Mutating a minibinder against TIM50

The surface this binder covered on TIM50, a mitochondrial import inner membrane translocase subunit from Selaginella moellendorffii, was mostly helical, with hydrophobic side chains lying among lysines, glutamates and glutamines. The binder was a miniprotein of 64 residues. All the structures and binding effects described here, however plausible, were computed predictions and not measurements.

The target sequence, which may be one domain of the protein: MGQENLLPPQVGAQVGRPTLVLDLDNTLIDGSVSRPGLDQFLHAVKDLYEVVLFTAGTRECAEKIVDEIDRKHGSIAHRLYGDSCVDFVIKPAALLGRDMKRVVVVDDKPEMFKKNVENALPIKPFFSKGNGDDEDEELLKLIPFLTLLAKMNDFRAAIFEWKKQKTQKSSSSDGTAVPKKKGGATTKKKSR

The starting binder: MADFYFSDETVDLLIAFAPLVRGDPELFRDYMEFMEDVLRYYRRTGNYRQYRRLRRLYRRLRRR

This is the structural model for those sequences.
């Protein structure tokens, strides 16, 4: 019934792989616009992880765009939609049916996974017409981390270190202050 | 790894990971090989600041 695992047992090449759960909106895309580096990101993770897309959006809204972004990669092993969320917003990662020591979740809204914070990697939300988002490197920055992470038996300490590193690096953008013009503390300004 | 991008933050990640991989010889070997790929990338792209930072770590860990 619905209290069973959200995913079937792993089969084929997926057996033994860790699980990477990806949000869709503002994590990989904004509307019909793909986040910079999406193709490279999907290519990098598809042979390291069982990739699960988990969106709070409806299947009707999301299915076509997911088909389009994954058409040339075939990287997404499973797709979960809003009807798998608890109370409309909570993505119950513990119900996937996977070893939680080897599950990592990437989402721009960390509250979606507040019951599994040790597994969650918050990512800056992507807005295709926002300031500076065309210089967005957030997916590309995850590739080295996820590559190393995939080799570990327990992800949680490494996820903690990643989050700690981001906090230390972004201390100049403490948030209450405005844009980095005054705070001036520049993490990484540009690139690509 | 030819298509991968390694940002300046990749060095900070590798520094933070060193204690996590130290106790597992196979993982440590993979970590050191990954570090070599990153060093080649920084040299190739002219990122000599991060190249020198990472090379110091690499040399320290290799002398064990």
């Amino acid at each position: 019934m619905g209290q069973e695992n959200l995913l079937p047992p792993q089969v084929g090449a997926q057996v033994g792989r860790p699980t990477l759960v990806l949000d869709l909106d503002n994590t990989l895309i904004d509307g019909s616009v793909s986040r910079p580096g999406l193709d490279q990101f999907l290519h990098a993770v598809k042979d390291l992880y069982e990739v699960v897309l988990f969106t709070a959006g409806t299947r009707e809204c999301a299915e076509k765009i997911v088909d389009e972004i994954d058409r040339k990669h075939g990287s997404i092993a499973h797709r979960l939609y809003g009807d798998s969320c608890v109370d409309f917003v909570i993505k119950p990662a513990a119900l996937l049916g996977r070893d939680m020591k080897r599950v990592v979740v990437v989402d721009d809204k960390p509250e979606m996974f507040k019951k599994n914070v040790e597994n969650a990697l918050p990512i800056k939300p992507f807005f295709s017409k926002g300031n500076g988002d065309d210089e967005d490197e957030e997916l590309l920055k995850l590739i080295p981390f996820l590559t190393l992470l995939a080799k570990m038996n327990d992800f949680r300490a490494a996820i903690f270190e990643w989050k700690k590193q981001k906090t230390q690096k972004s201390s100049s953008s403490d948030g209450t202050a405005v844009p980095k013009k005054k705070g001036g503390a520049t993490t990484k300004k540009k690139s690509r | 790894m030819a298509d991968f991008y390694f940002s300046d933050e990749t060095v900070d990640l590798l520094i933070a990971f060193a204690p996590l991989v130290r106790g597992d010889p196979e993982l440590f070997r993979d970590y050191m090989e990954f570090m070599e790929d990153v060093l080649r990338y920084y040299r190739r792209t002219g990122n000599y600041r991060q190249y020198r930072r990472l090379r110091r770590l690499y040399r320290r860990l290799r002398r064990r």

In the starting model, the binder's N-terminal loop laid F4, Y5 and F6 against target residues including E137, L140, I143 and P144. Its first helix brought L13, F17 and L20 to a patch that included the target's F145, A158 and W162. Its second helix reached the target's P144, T147, L148 and K151. A script chose the mutations, and each mutant was made from and compared with the best design so far, here called the template.

The first mutant, D30F with E33D, was predicted to enhance affinity. In the binder's second helix, D30 had packed against the target's K151 and formed a salt bridge with it. F30 gave up the charge pair but still touched K151, and it also reached T147 and L148. An aromatic ring can cover both a leucine and the hydrocarbon stem of a lysine, which may have been worth more than the salt bridge. Binder position 33 made no lasting contact as either residue, so F30 was the likelier cause, though the two were not separated. This mutant became the template.

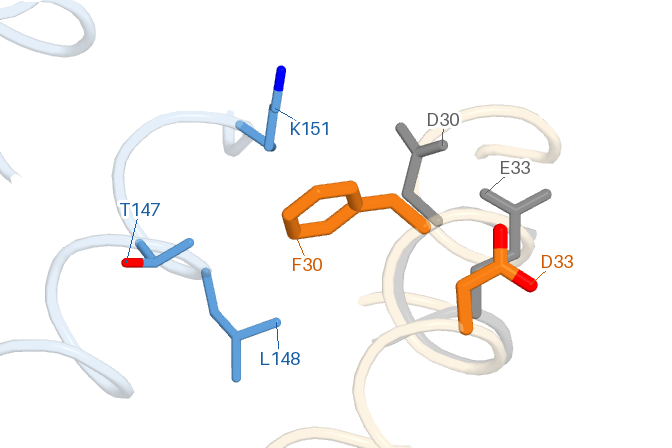
D30F and E33D, with the old side chains in gray, the new ones in orange and the target's T147, L148 and K151 in blue. Here and below, any dashes link polar atoms that lie close in one sampled model; the text follows the consensus of the predictions, so the two can differ.

A16R with F34M was expected, relative to the template, to benefit binding. In the first helix, A16 had rested against the target's Q165. The longer, positive R16 formed a salt bridge with the target's E161 and a hydrogen bond to its backbone. In the second helix, M34 kept the same partners as F34: P144, T147 and L148. Elsewhere, the binder's F4 reached P144, T10 hydrogen-bonded to the backbone of K141 and Y31 met L148, while L20 lost M152. The new charge pair, a better fit around the flexible methionine, or both could have helped. Both mutations were carried forward.

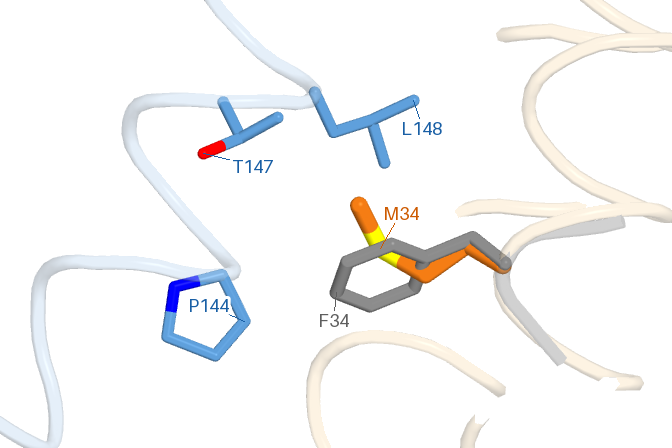
F34M with the target's P144, T147 and L148.

When Y5D was introduced, the computed verdict was severe impairment. Y5, in the binder's loop, had hydrogen-bonded to the target's E137 and lain against E137, L140 and K141. The mutant could not be placed reliably on the target, so its contacts were unknown. Aspartate removed the ring and would have put a negative charge near a glutamate, both plausible reasons for the loss. The template kept Y5.

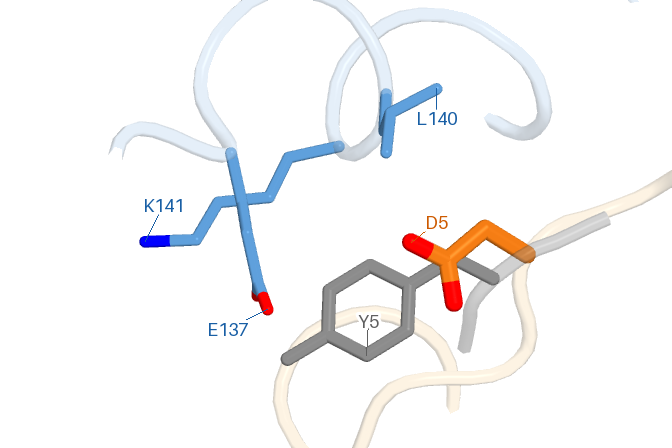
Y5D with the target's E137, L140 and K141.

Modelled binding under Y5W with E9Q was greatly impaired. The binder shifted, and W5 sat against the target's P144 and T147, away from the tyrosine's site at E137. In the first helix, E9 had formed salt bridges with the target's K141 and K169 and a backbone hydrogen bond to Q165, whereas neutral Q9 only leaned on K141. The binder's F4, F6 and S7 each lost packing, and R16 came close to the like charge of the target's K164. Either the bulkier ring or the missing charge could have upset the pose. Neither mutation was kept.

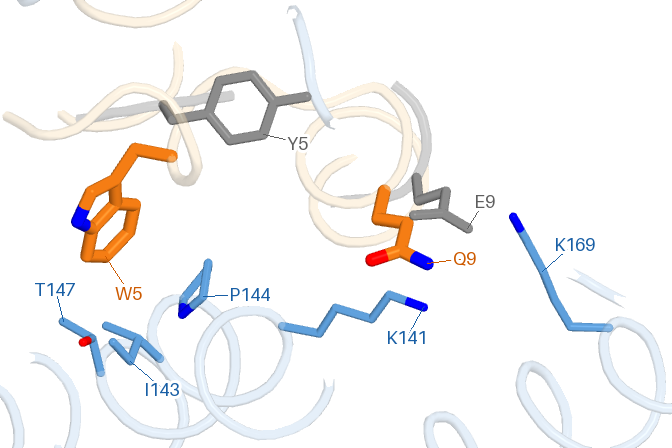
Y5W and E9Q with the target's K141, I143, P144, T147 and K169, the old binder overlaid on the new pose.

With the template as the baseline, F17L raised predicted affinity. F17, in the first helix, had touched the target's F145, L148, M152 and A158. L17 kept F145 and A158, let go of L148 and M152, and picked up E161, while the binder's E9 settled against Q165. Leucine preserved the hydrophobic character of the position, and its smaller size may have let the helix sit more comfortably. F17L joined the template.

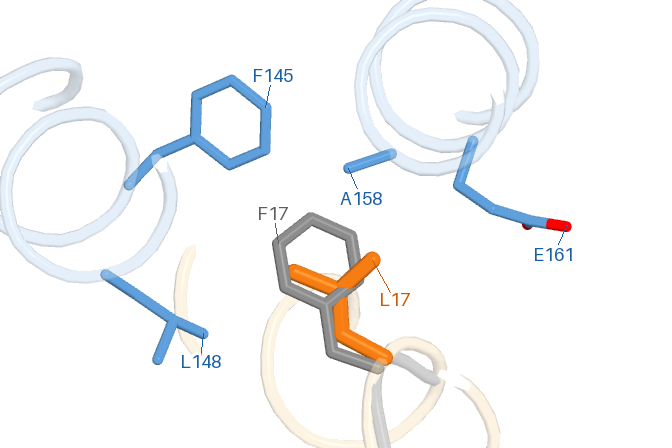
F17L with the target's F145, L148, A158 and E161, the old binder overlaid on the new pose.

What Y48H did to computed binding was essentially nothing. Position 48 lay in the binder's third helix, and neither tyrosine nor histidine held a stable contact with the target, so there was apparently little to gain or lose. The template stayed as it was.

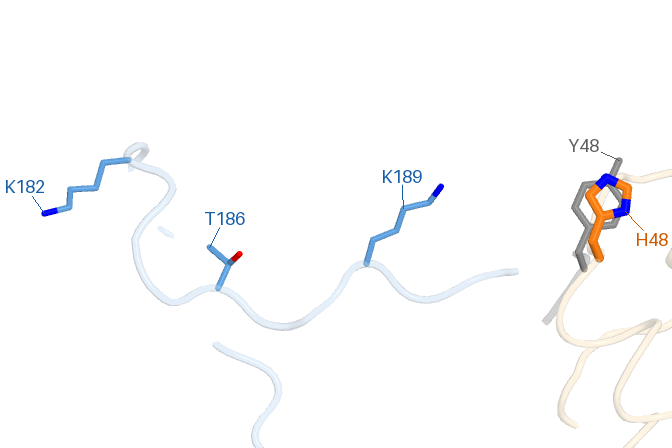
Y48H with the target's K182, T186 and K189.

R52T was modelled as an affinity-neutral change. It replaced a long, positive side chain in the third helix with a short, polar one. Neither engaged the target consistently, which fitted the outcome, and R52 was retained.

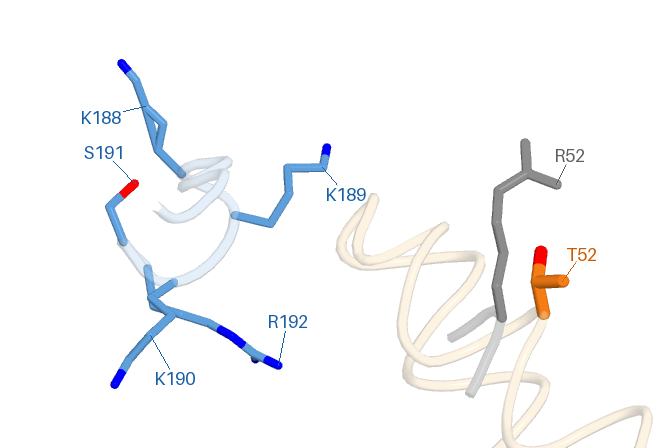
R52T with the target's K188, K189, K190, S191 and R192.

F30V was predicted to be highly detrimental to binding. Where the ring of F30 had spanned the target's T147, L148 and K151, valine only grazed L148. The binder's F4 also lost T147 and E9 lost its hold on Q165, although R16 gained a hydrogen bond to Q168. Being hydrophobic was apparently not enough here, as the side chain also needed the size to cover the patch. The template kept F30.

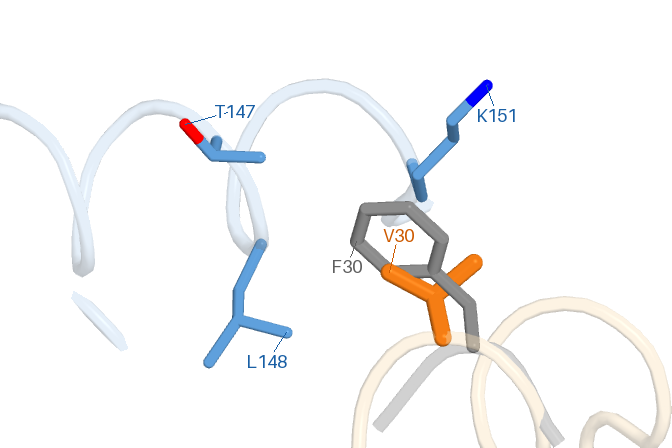
F30V with the target's T147, L148 and K151.

With R52S introduced, the predicted verdict was impairment. Serine, like arginine and threonine at this third-helix position, had no persistent partner on the target. The contacts did not explain why serine fared worse when threonine had been tolerated. The mutation was dropped.

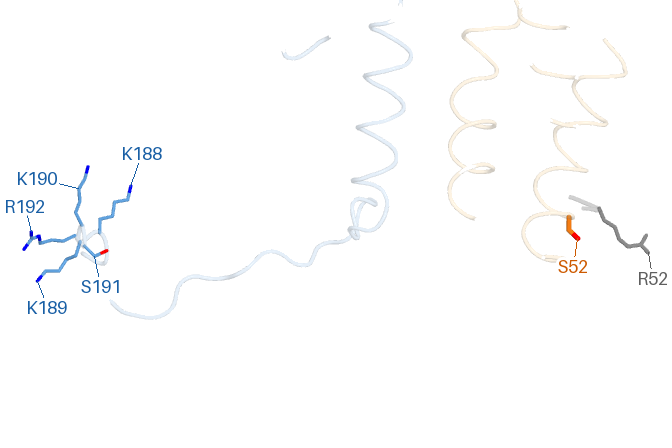
R52S with the target's K188, K189, K190, S191 and R192.

Computed binding under E9D with R59E was impaired. In this template, E9 formed salt bridges with the target's K141 and K166, touched Q165 and made a backbone hydrogen bond to it. D9 kept only the bridge to K166. The binder's T10 lost K141 and P144, and L13 lost E161, while R16 gained contacts with E161 and Q168. Position 59, in the third helix, made no regular contact with either charge. The shorter acid was the more visible suspect, but this pair alone could not settle the cause, and neither mutation was adopted.

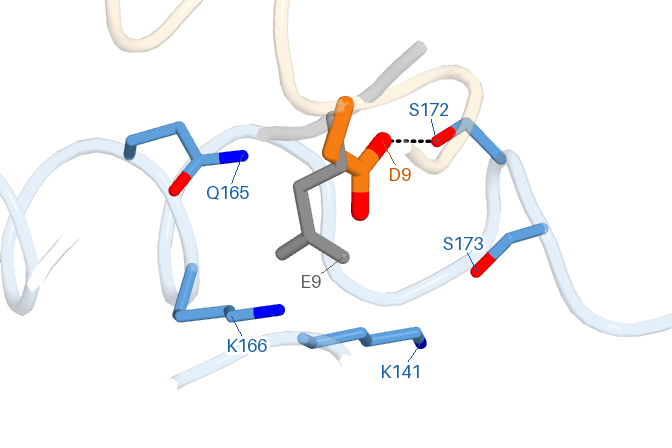
E9D with the target's K141, Q165, K166, S172 and S173.

Against the template, F30M with Y48F lowered predicted affinity. M30 still reached the target's K151 but no longer covered T147 or L148, and binder position 48 remained without a firm contact. Taken with the valine result, this suggested that a broad, flat ring suited position 30 better than a short branch or a flexible chain, although a contribution from Y48F could not be excluded. The template was unchanged.

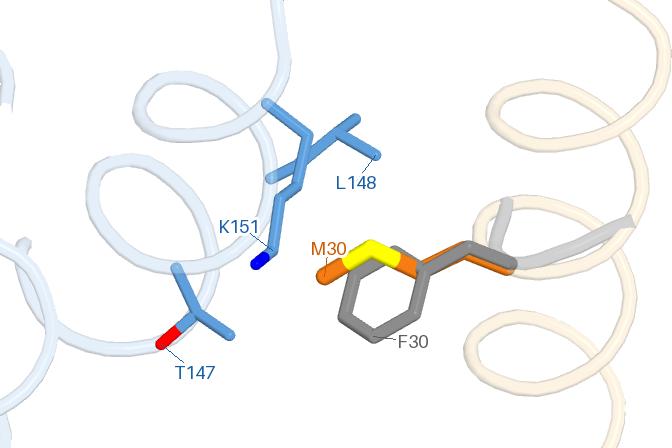
F30M with the target's T147, L148 and K151.

What Y31A did to modelled binding was reduce it sharply. Y31, in the second helix, had packed against the target's L148, which alanine hardly reached. The neighboring F30 lost L148 too, E9 lost its packing on Q165, and T10 lost its hydrogen bond to K141. New contacts from the binder's L14 to F145, and from V21 and L27 to L148, did not compensate. The spread of these changes suggested that the tyrosine helped position the residues around it. Y31 stayed.

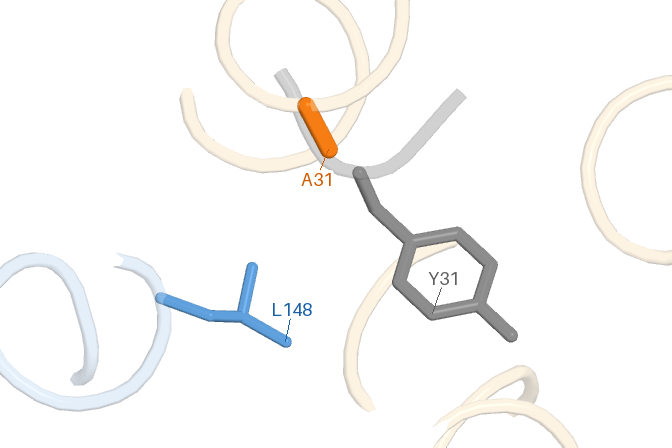
Y31A with the target's L148.

S7R with R56H was computed to be a strongly affinity-reducing change. In the loop, S7 had sat against the target's K141, while R7 lay against E137 and formed a salt bridge with it. The pose shifted: the binder's F4 lost I143, P144 and T147, Y5 moved onto I143 and P144, and L13 gained a backbone hydrogen bond to Q165. Position 56, in the third helix, had no settled contact before or after. The new charge pair may have come at the expense of the loop's aromatic packing, though S7R was not tested alone. Both mutations were discarded.

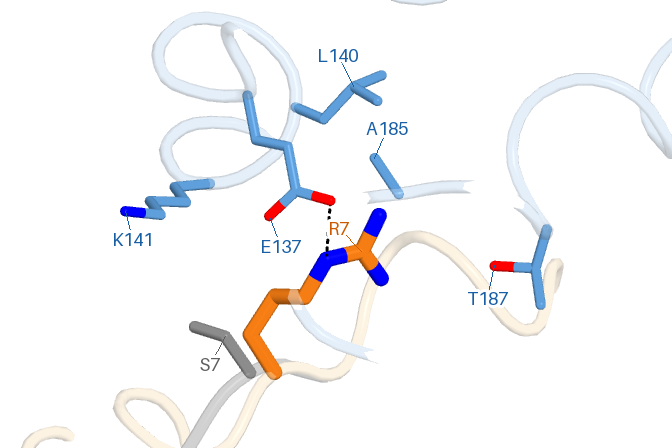
S7R with the target's E137, L140, K141, A185 and T187, the old binder overlaid on the new pose.

E9D on its own was expected to be detrimental to binding. As it had alongside R59E, D9 held the target's K166 but lost K141 and Q165, with the same changes at the binder's T10, L13 and R16. E9D was therefore enough to cause a predicted loss without R59E. Aspartate has the same charge as glutamate but is one methylene shorter, so reach probably made the difference. The template kept E9.

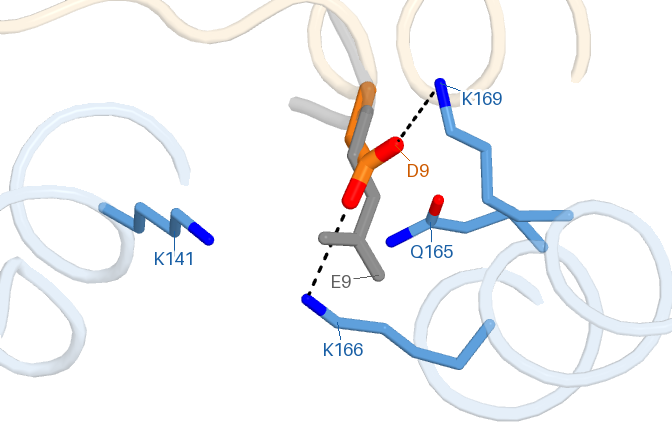
E9D with the target's K141, Q165, K166 and K169.

When R56I was introduced, the modelled verdict was no real change. The pose shifted, but neither arginine nor isoleucine at this third-helix position held on to the target. That tolerance pointed toward S7R as the trouble in the earlier pair, although isoleucine could not stand in for histidine with certainty. R56I was not carried forward.

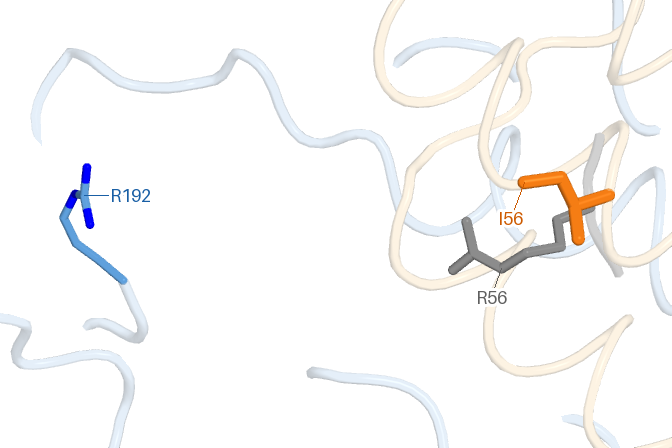
R56I with the target's R192.

Predicted binding under E9F was impaired. The salt bridges to the target's K141 and K166 disappeared, and in a shifted pose F9 lay against P144, F145 and W162. The binder's D8 gained contacts with W162 and Q165 but also approached the negative E138. In the loop, F4 lost T147, Y5 lost its hydrogen bond to E137 and S7 left K141. The ring found hydrophobic partners, but apparently at too high a cost to the rest of the interface, and E9 was retained.

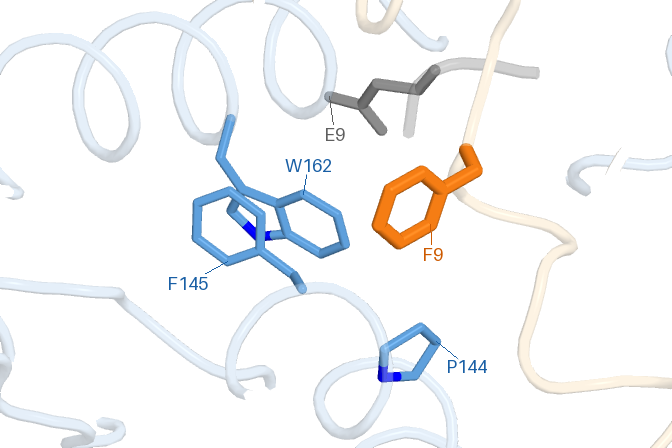
E9F with the target's P144, F145 and W162, the old binder overlaid on the new pose.

The best design overall was the template established by F17L, carrying A16R, F17L, D30F, E33D and F34M. It was predicted to bind far better than the starting binder, and its interface was modelled with confidence.

Its sequence: MADFYFSDETVDLLIRLAPLVRGDPELFRFYMDMMEDVLRYYRRTGNYRQYRRLRRLYRRLRRR

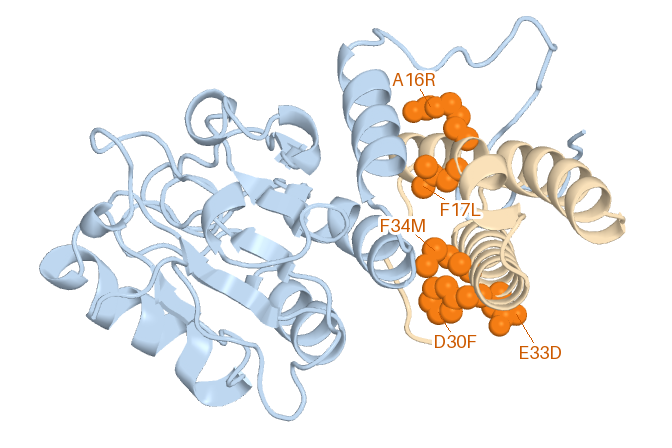
The whole final complex, with the target in pale blue, the binder in pale orange and the side chains that differ from the start as orange spheres.

Taken together, the predictions favored a binder that covered the target's hydrophobic surface with well-sized side chains. In the second helix, that meant phenylalanine at 30 across the target's T147, L148 and K151, and tyrosine at 31 against L148. Methionine at 34 covered P144, T147 and L148, though its own effect was never isolated. Bigger was not always better, since leucine was preferred to phenylalanine at binder position 17, against F145 and A158.

Around that packing, the predictions favored polar side chains long enough to meet their partners: tyrosine at 5 for the target's E137, and glutamate at 9 for K141 and K166. Arginine at 16, paired with E161, also belonged to the best design, but shared its credit with M34. The models argued against shrinking positions 30 or 31, shortening the acid at 9 or trading it for a ring, and making loop changes that displaced F4 or Y5. No mutant involving the third helix brought a predicted gain, so the positions to attend to were those in the loop and the first two helices.